# Minibinder variants against a Uma2 family endonuclease

The target was a Uma2 family endonuclease from Actinomycetes.

Target sequence: MTALPDPRRLLTIADFVALPEDDQHRWELQEGVLVMSPSPTPRHNVADGRLFAQLDAQLPSDLVVVPDVDLDLELVPDGEPATVRRPDLVVVRRTEFERVDSDGGILRASGAVLVVEIISPGSRRTDTVTKPSEYAEAGIPHYWIVDTTPPVSLLAFRRTDELGFVDEGETSGTFRTASPCPLTIQVDRLR

Starting binder sequence: MTRRERERRTLTRYIGIDLEQAEEILDEFRRDPGYGYTPANLRQFERYRQVLLEIIAEDAAEAAR

Backbone model:
Amino acid sequence: MTALPDPRRLLTIADFVALPEDDQHRWELQEGVLVMSPSPTPRHNVADGRLFAQLDAQLPSDLVVVPDVDLDLELVPDGEPATVRRPDLVVVRRTEFERVDSDGGILRASGAVLVVEIISPGSRRTDTVTKPSEYAEAGIPHYWIVDTTPPVSLLAFRRTDELGFVDEGETSGTFRTASPCPLTIQVDRLR
Amino acid sequence: MTRRERERRTLTRYIGIDLEQAEEILDEFRRDPGYGYTPANLRQFERYRQVLLEIIAEDAAEAAR
């Protein structure tokens, strides 16, 4: 069993990346403190996989969709207590993907164009308040929330300077957008 | 839909926050910094407060017409 760090010691990015692999826990970092994510349900994983497939088929060659991966939000300088999230899906620029693929480390928010969280009943407030604040501060231009409660819906947000994320509408059927690129998502088929 | 109409919908429907609530949260941060909230959350609630003030001023101006 891998020993957890002293809870009084706040972790940097370097500390987080150096942690031993832990297949039994899904860790995130919130201002230097390890926070465990709940395990996904089968419903969540089906929605996640179906949305990944639709994005992967439509993204232009300069964008890459990546599931279930650490994202350094870059909210503080190196060497300070850091925030790392593990979104259900992230769309990054191919150059950022290739940097990590070549050099190691984790993906960075400055290379991300879209984050997607897939929620279940009871988690909507966390995904509409806490995480959007962090993602907007990190400069991520687009944030989607998929709610698997029937009817399945996609709530799209776009980052603004004035309010952070502002909704661009909630869709239960076919969602169309021009940003970050032309996309058509069959939301009703994510369940 | 205009930009202001979207902002109102975001705040009232998806965030569910009014001016009094935003101000209470910000006062709590000032009295007990860091408890339960992050710096990013604080800055975000400042944005909510500012937009809510603008909406209230615009509504008051429209009602006076």
């Amino acid at each position: 069993m891998t020993a957890l760090p002293d809870p009084r010691r706040l972790l940097t990015i370097a500390d987080f990346v150096a942690l031993p692999e832990d297949d039994q826990h899904r860790w995130e970092l919130q201002e230097g403190v390890l926070v465990m994510s709940p395990s996904p349900t089968p419903r969540h994983n089906v929605a996640d996989g179906r949305l990944f497939a639709q994005l992967d088929a439509q993204l232009p060659s300069d964008l890459v969709v990546v599931p279930d991966v650490d994202l350094d939000l870059e909210l503080v300088p190196d060497g300070e207590p850091a925030t790392v999230r593990r979104p259900d899906l992230v769309v990054v620029r191919r150059t950022e993907f290739e940097r990590v693929d070549s050099d190691g480390g984790i993906l960075r928010a400055s290379g991300a164009v879209l984050v997607v969280e897939i929620i279940s009943p009871g988690s909507r407030r966390t995904d509409t308040v806490t995480k959007p604040s962090e993602y907007a501060e990190a400069g991520i231009p687009h944030y989607w929330i998929v709610d698997t409660t029937p009817p399945v819906s996609l709530l799209a947000f776009r980052r603004t300077d004035e309010l952070g994320f502002v909704d661009e509408g909630e869709t239960s059927g076919t969602f169309r957008t021009a940003s970050p690129c032309p996309l058509t998502i069959q939301v009703d088929r994510l369940r | 839909m205009t930009r202001r109409e979207r902002e109102r919908r975001t705040l009232t429907r998806y965030i569910g926050i009014d001016l009094e609530q935003a101000e209470e949260i910000l006062d709590e941060f000032r009295r007990d910094p860091g408890y339960g909230y992050t710096p990013a959350n604080l800055r975000q609630f400042e944005r909510y407060r500012q937009v809510l003030l603008e909406i209230i001023a615009e509504d008051a101006a429209e009602a006076a017409r």

All structures and binding outcomes described here were computed rather than measured.

Trial 1. The short version for P39D: likely far better binding. The starting design had no reliably predicted position on the target, whereas this variant did. Binder D39, in helix 3, made a backbone hydrogen bond to target E31, although the two acidic side chains lay close together. Proline has no backbone NH to donate, so removing it may have mattered more than adding aspartate. The variant became the parent sequence, the base for further swaps.

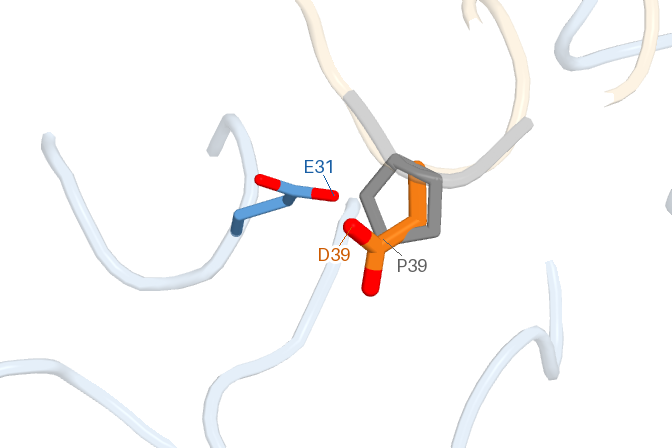
P39D near target E31, with the old side chain in gray, the new one in orange and the target in blue. Only one of the repeated predictions is pictured each time, with dashes for its possible hydrogen bonds; the text follows the consensus of the predictions, so the two can differ.

Trial 2. In the R6H variant, predicted recognition of the target was far poorer than in the parent sequence. Binder R6, in helix 1, had rested against target V166 and hydrogen-bonded to the backbone of target D167. Histidine kept that bond and eased the like-charge pairing with target R158, but no longer reached V166. The packing of the long arginine side chain apparently outweighed its electrostatic cost, and R6 stayed.

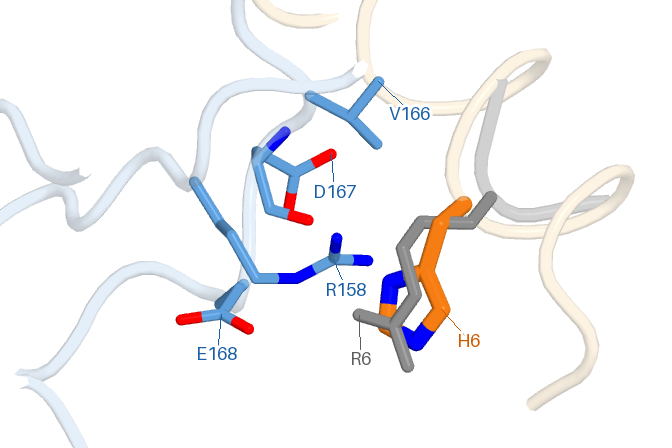
R6H with target R158, V166, D167 and E168.

Trial 3. When E7Q was modeled, the complex with the target was stabilized. Binder E7, in helix 1, had lain against target L163 with its negative charge near target E162. Glutamine, similar in size but neutral, preserved the L163 contact and probably helped by removing the repulsion. The swap was carried forward.

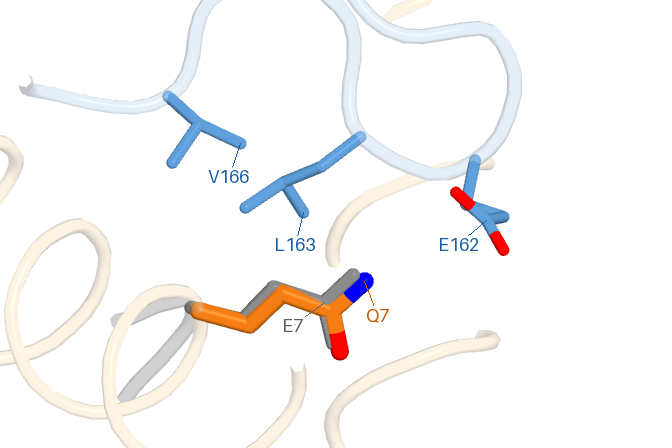
E7Q with target E162, L163 and V166.

Trial 4. With R3E/D39N/Q50R made, the binder was predicted to bind the target better. In helix 1, binder position 3 traded a salt bridge with target E162 for one with target R158. In helix 3, N39 kept the backbone bond to target E31 and replaced the charge repulsion with another hydrogen bond. R50 only grazed target E162, where Q50 had made no lasting contact. Elsewhere, E162 gained a salt bridge with binder R4 and packing from V51, but also came near the acidic binder residue E54. No single swap could be credited, and all three entered the parent sequence.

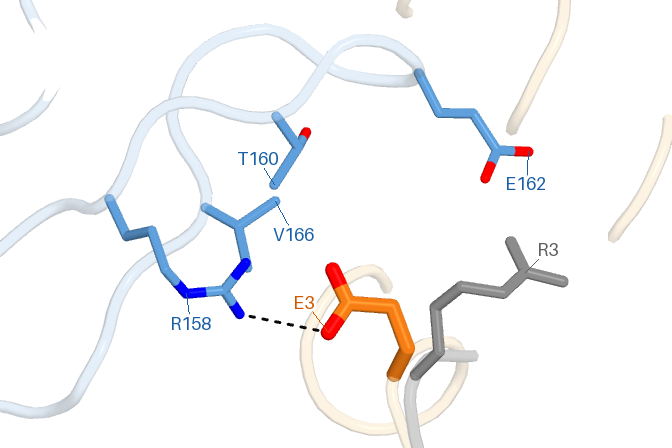
R3E with target R158, T160, E162 and V166.

Trial 5. With E3Y, affinity for the target was expected to stay about the same. Binder E3 gave up its salt bridge with target R158, while the tyrosine lay against target T160 and hydrogen-bonded to T160 and E162. Binder R4, Q7 and V51 all lost their contacts with E162. The new interactions may have roughly offset the lost ones, and the parent sequence kept E3.

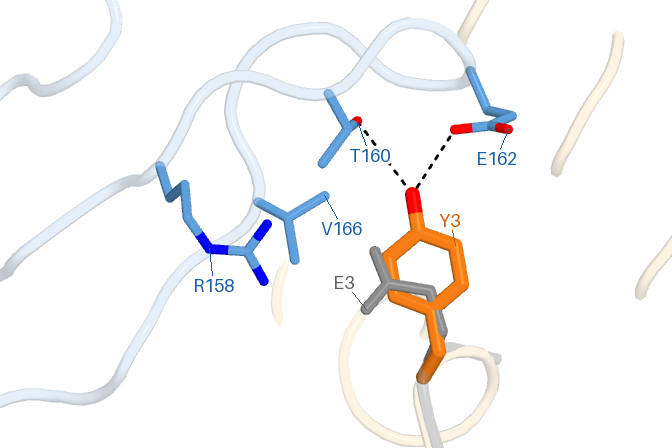
E3Y with target R158, T160, E162 and V166.

Trial 6. The short version for R4T/L11Y/Y48F: likely far worse binding. Binder R4 had formed a salt bridge with target E162, and L11 in helix 1 and Y48 in helix 3 had both touched target L163. The variant could not be placed on the target with confidence, leaving no new contacts to compare. The lost charge or a changed fit around L163 could have been responsible, but the effects could not be separated. None of the swaps was kept.

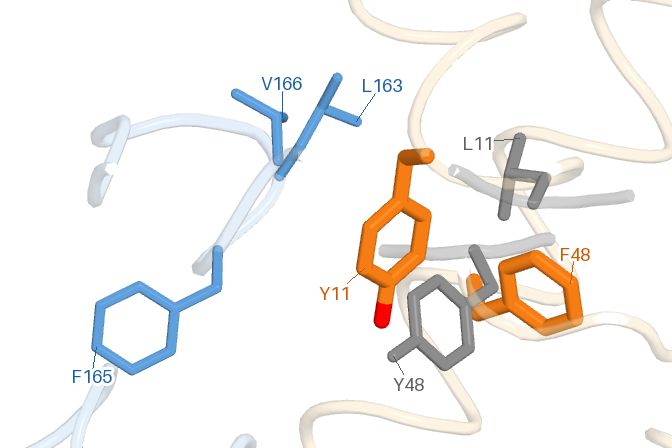
L11Y/Y48F with target L163, F165 and V166.

Trial 7. In the R9Y variant, computed recognition of the target was much poorer than in the parent sequence. Binder R9, in helix 1, had made a salt bridge with target D167, whereas tyrosine merely rested against that residue. Binder T10 also lost hydrogen bonds to D167, and Y14 lost contact with target E170. A neutral ring seemed a poor partner for this acidic patch and may have disturbed the neighboring contacts. R9 was retained.

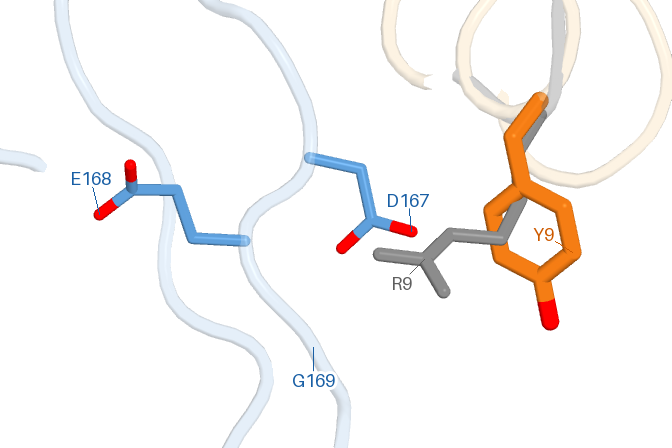
R9Y with target D167, E168 and G169.

Trial 8. When R6K/T10I/Q44I was modeled, the complex was strongly destabilized, and no dependable binding arrangement emerged. In the parent sequence, binder R6 had packed against target V166 and D167, while T10 had touched target L163 and V166 and hydrogen-bonded to D167. Binder Q44, in helix 3, had contacted target S133 and bonded to the backbone of L163. Isoleucine side chains cannot form hydrogen bonds, a plausible cause, although no swap was tested alone. All three were dropped.

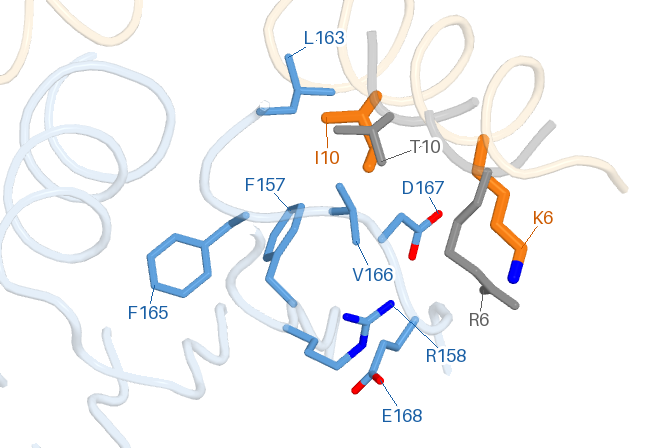
R6K/T10I with target F157, R158, L163 and F165 through E168.

Trial 9. With Q7R made, the binder was predicted to bind the target far worse. Arginine still met target L163 but lacked the hydrogen bond that binder Q7 had made to target E162. Despite its positive charge, it formed no salt bridge with E162, and binder R4 and V51 lost their contacts there too. The longer side chain may have fitted poorly against this target loop. Q7 stayed.

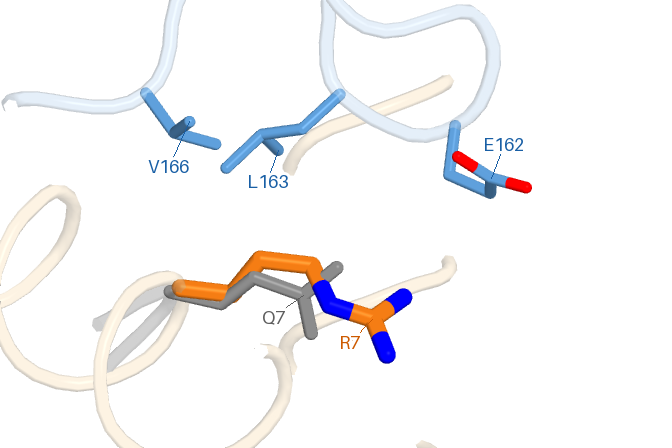
Q7R with target E162, L163 and V166.

Trial 10. With Y14F, affinity for the target was expected to decrease. Binder Y14, in helix 1, had lain across target L155, D167 and E170. Phenylalanine kept the first two contacts and lost E170, which suggested that the tyrosine hydroxyl gave the ring useful reach toward that polar residue. The swap was not kept.

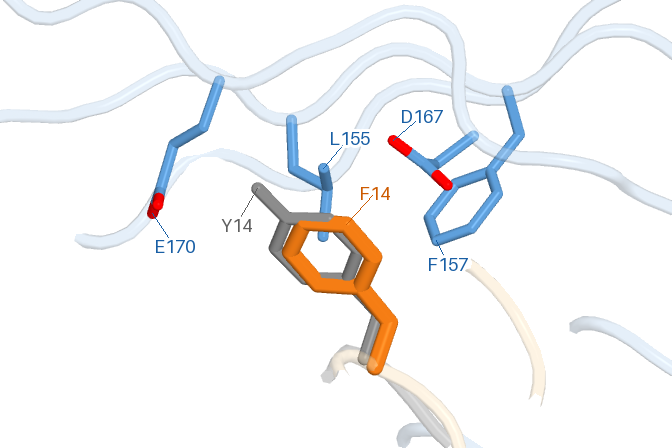
Y14F with target L155, F157, D167 and E170.

Trial 11. The short version for Y14R: likely worse binding. Arginine retained the tyrosine's packing partners, added target F157 and formed salt bridges with target D167 and E170. Binder R6 also gained a salt bridge with target E168, and R9 packed against D167. However, binder T10 lost hydrogen bonds to D167, and R4 lost its bridge to target E162. The added charge pairs apparently did not make up for those losses or for the missing ring, so Y14 remained.

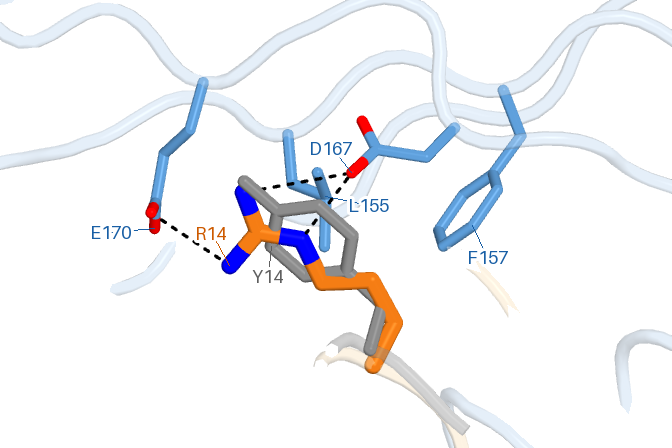
Y14R with target L155, F157, D167 and E170.

Trial 12. In the R9A variant, predicted recognition of the target was poorer than in the parent sequence. Alanine scarcely reached target D167, the salt-bridge partner of binder R9. Binder R13 took over that pairing and Y14 gained contact with target F157, but T10 lost hydrogen bonds to D167 and R4 lost its bridge to target E162. Both replacements at position 9 disturbed T10, suggesting that R9 helped hold D167 in place for its neighbor. The parent sequence was unchanged.

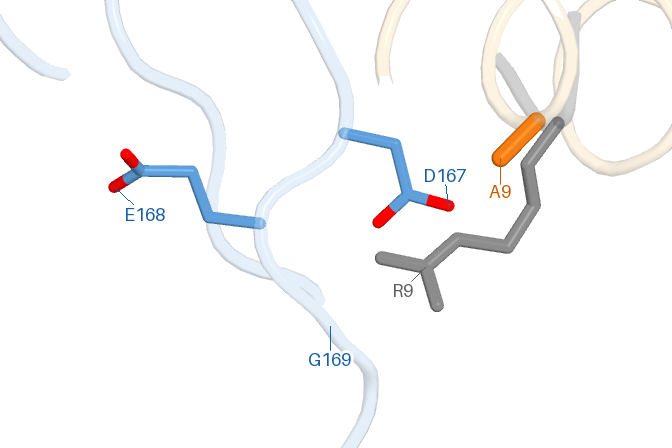
R9A with target D167, E168 and G169.

Trial 13. When R9A/T38N/R43A was modeled, the complex was greatly destabilized. The alanines gave up the salt bridges from binder R9 to target D167 and from R43, in helix 3, to target E137, although binder R13 and R47 stepped in. In the binder loop, N38 kept the contact with target E31, lost Q30 and gained a hydrogen bond to E134. Binder R4, R6 and T10 each lost a contact as well. The drop exceeded that for R9A alone, implicating T38N, R43A or both, and the set was discarded.

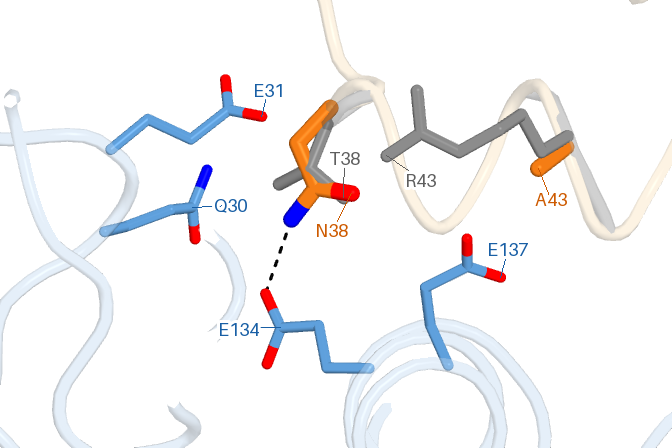
T38N/R43A with target Q30, E31, E134 and E137.

Trial 14. With E3R/Q7F/N39Q made, the binder was predicted to bind the target much worse. Binder R3 paired with target E162 instead of R158, and R4 lost its own bridge to E162. Binder F7 still touched target L163 but could not hydrogen-bond to E162, while Q39 kept the backbone bond to target E31 and exchanged the other bond for packing. Binder T10 lost its L163 contact and a backbone bond to target D167. New contacts from binder R13 to D167 and R47 to E162 apparently did not compensate. The loss could not be assigned to one swap, and none was kept.

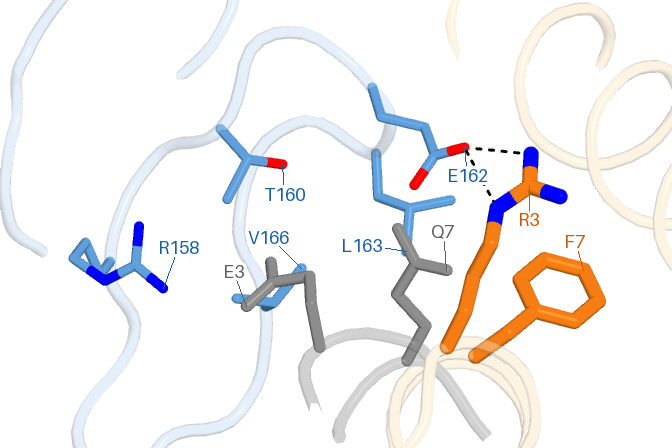
E3R/Q7F with target R158, T160, E162, L163 and V166.

Trial 15. With R43G, affinity for the target was expected to fall. Binder R43 had packed against target E137 and formed a salt bridge with it, whereas glycine made no consistent contact. Binder R47 picked up the bridge, and R4 lost its pairing with target E162. Both the missing side chain and glycine's tendency to loosen helices may have contributed. R43 stayed.

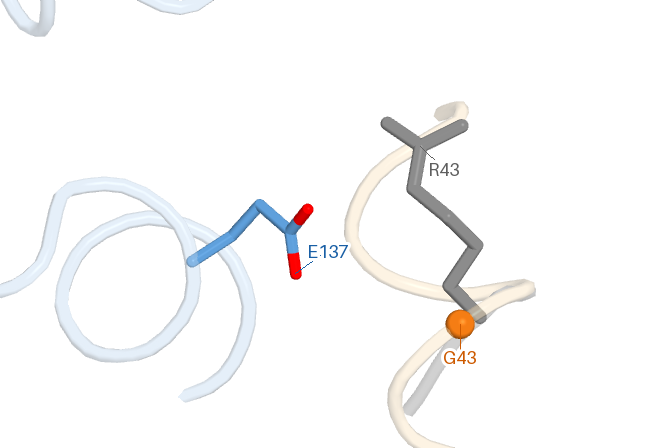
R43G with target E137.

The best design overall came from trial 4. It carried R3E/E7Q/P39N/Q50R relative to the start, had a confidently modeled interface and was predicted to bind far better.

Final binder sequence: MTERERQRRTLTRYIGIDLEQAEEILDEFRRDPGYGYTNANLRQFERYRRVLLEIIAEDAAEAAR

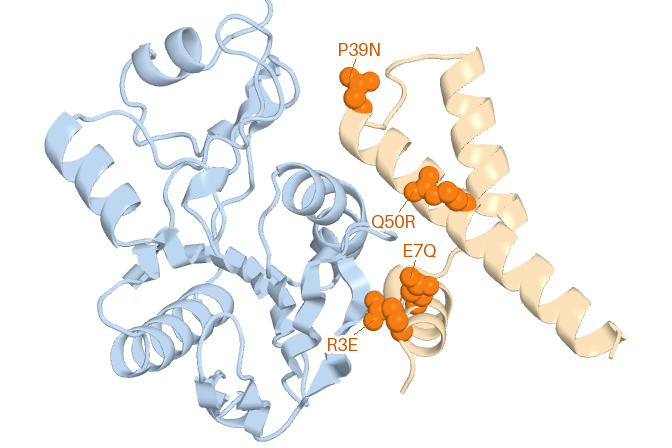
The whole final complex, with the target in pale blue, the binder in pale orange and the side chains that differ from the start as orange spheres.

The predictions favored a binder that surrounded target L163 with packing contacts and met the nearby acidic residues with hydrogen bonds and well-placed positive charges. Binder Q7, T10, L11, R47, Y48 and V51 supplied that packing. In helix 1, single swaps supported a long arginine at 6 against target V166, a neutral glutamine at 7 beside E162, an arginine at 9 paired with D167 and a tyrosine at 14 reaching E170. Position 3 accepted either glutamate or tyrosine.

In helix 3, the predictions favored a residue at 39 able to make a backbone hydrogen bond to target E31, with asparagine in the best design, and an arginine at 43 facing target E137. Binder T10, N41 and Q44 added hydrogen bonds, though none was tested alone. The choices to avoid were proline at 39, glycine at 43, histidine at 6, glutamate or arginine at 7, alanine or tyrosine at 9, and phenylalanine or arginine at 14. Every variant that broke hydrogen bonds between binder T10 and target D167 was predicted to bind worse, even when it gained salt bridges elsewhere.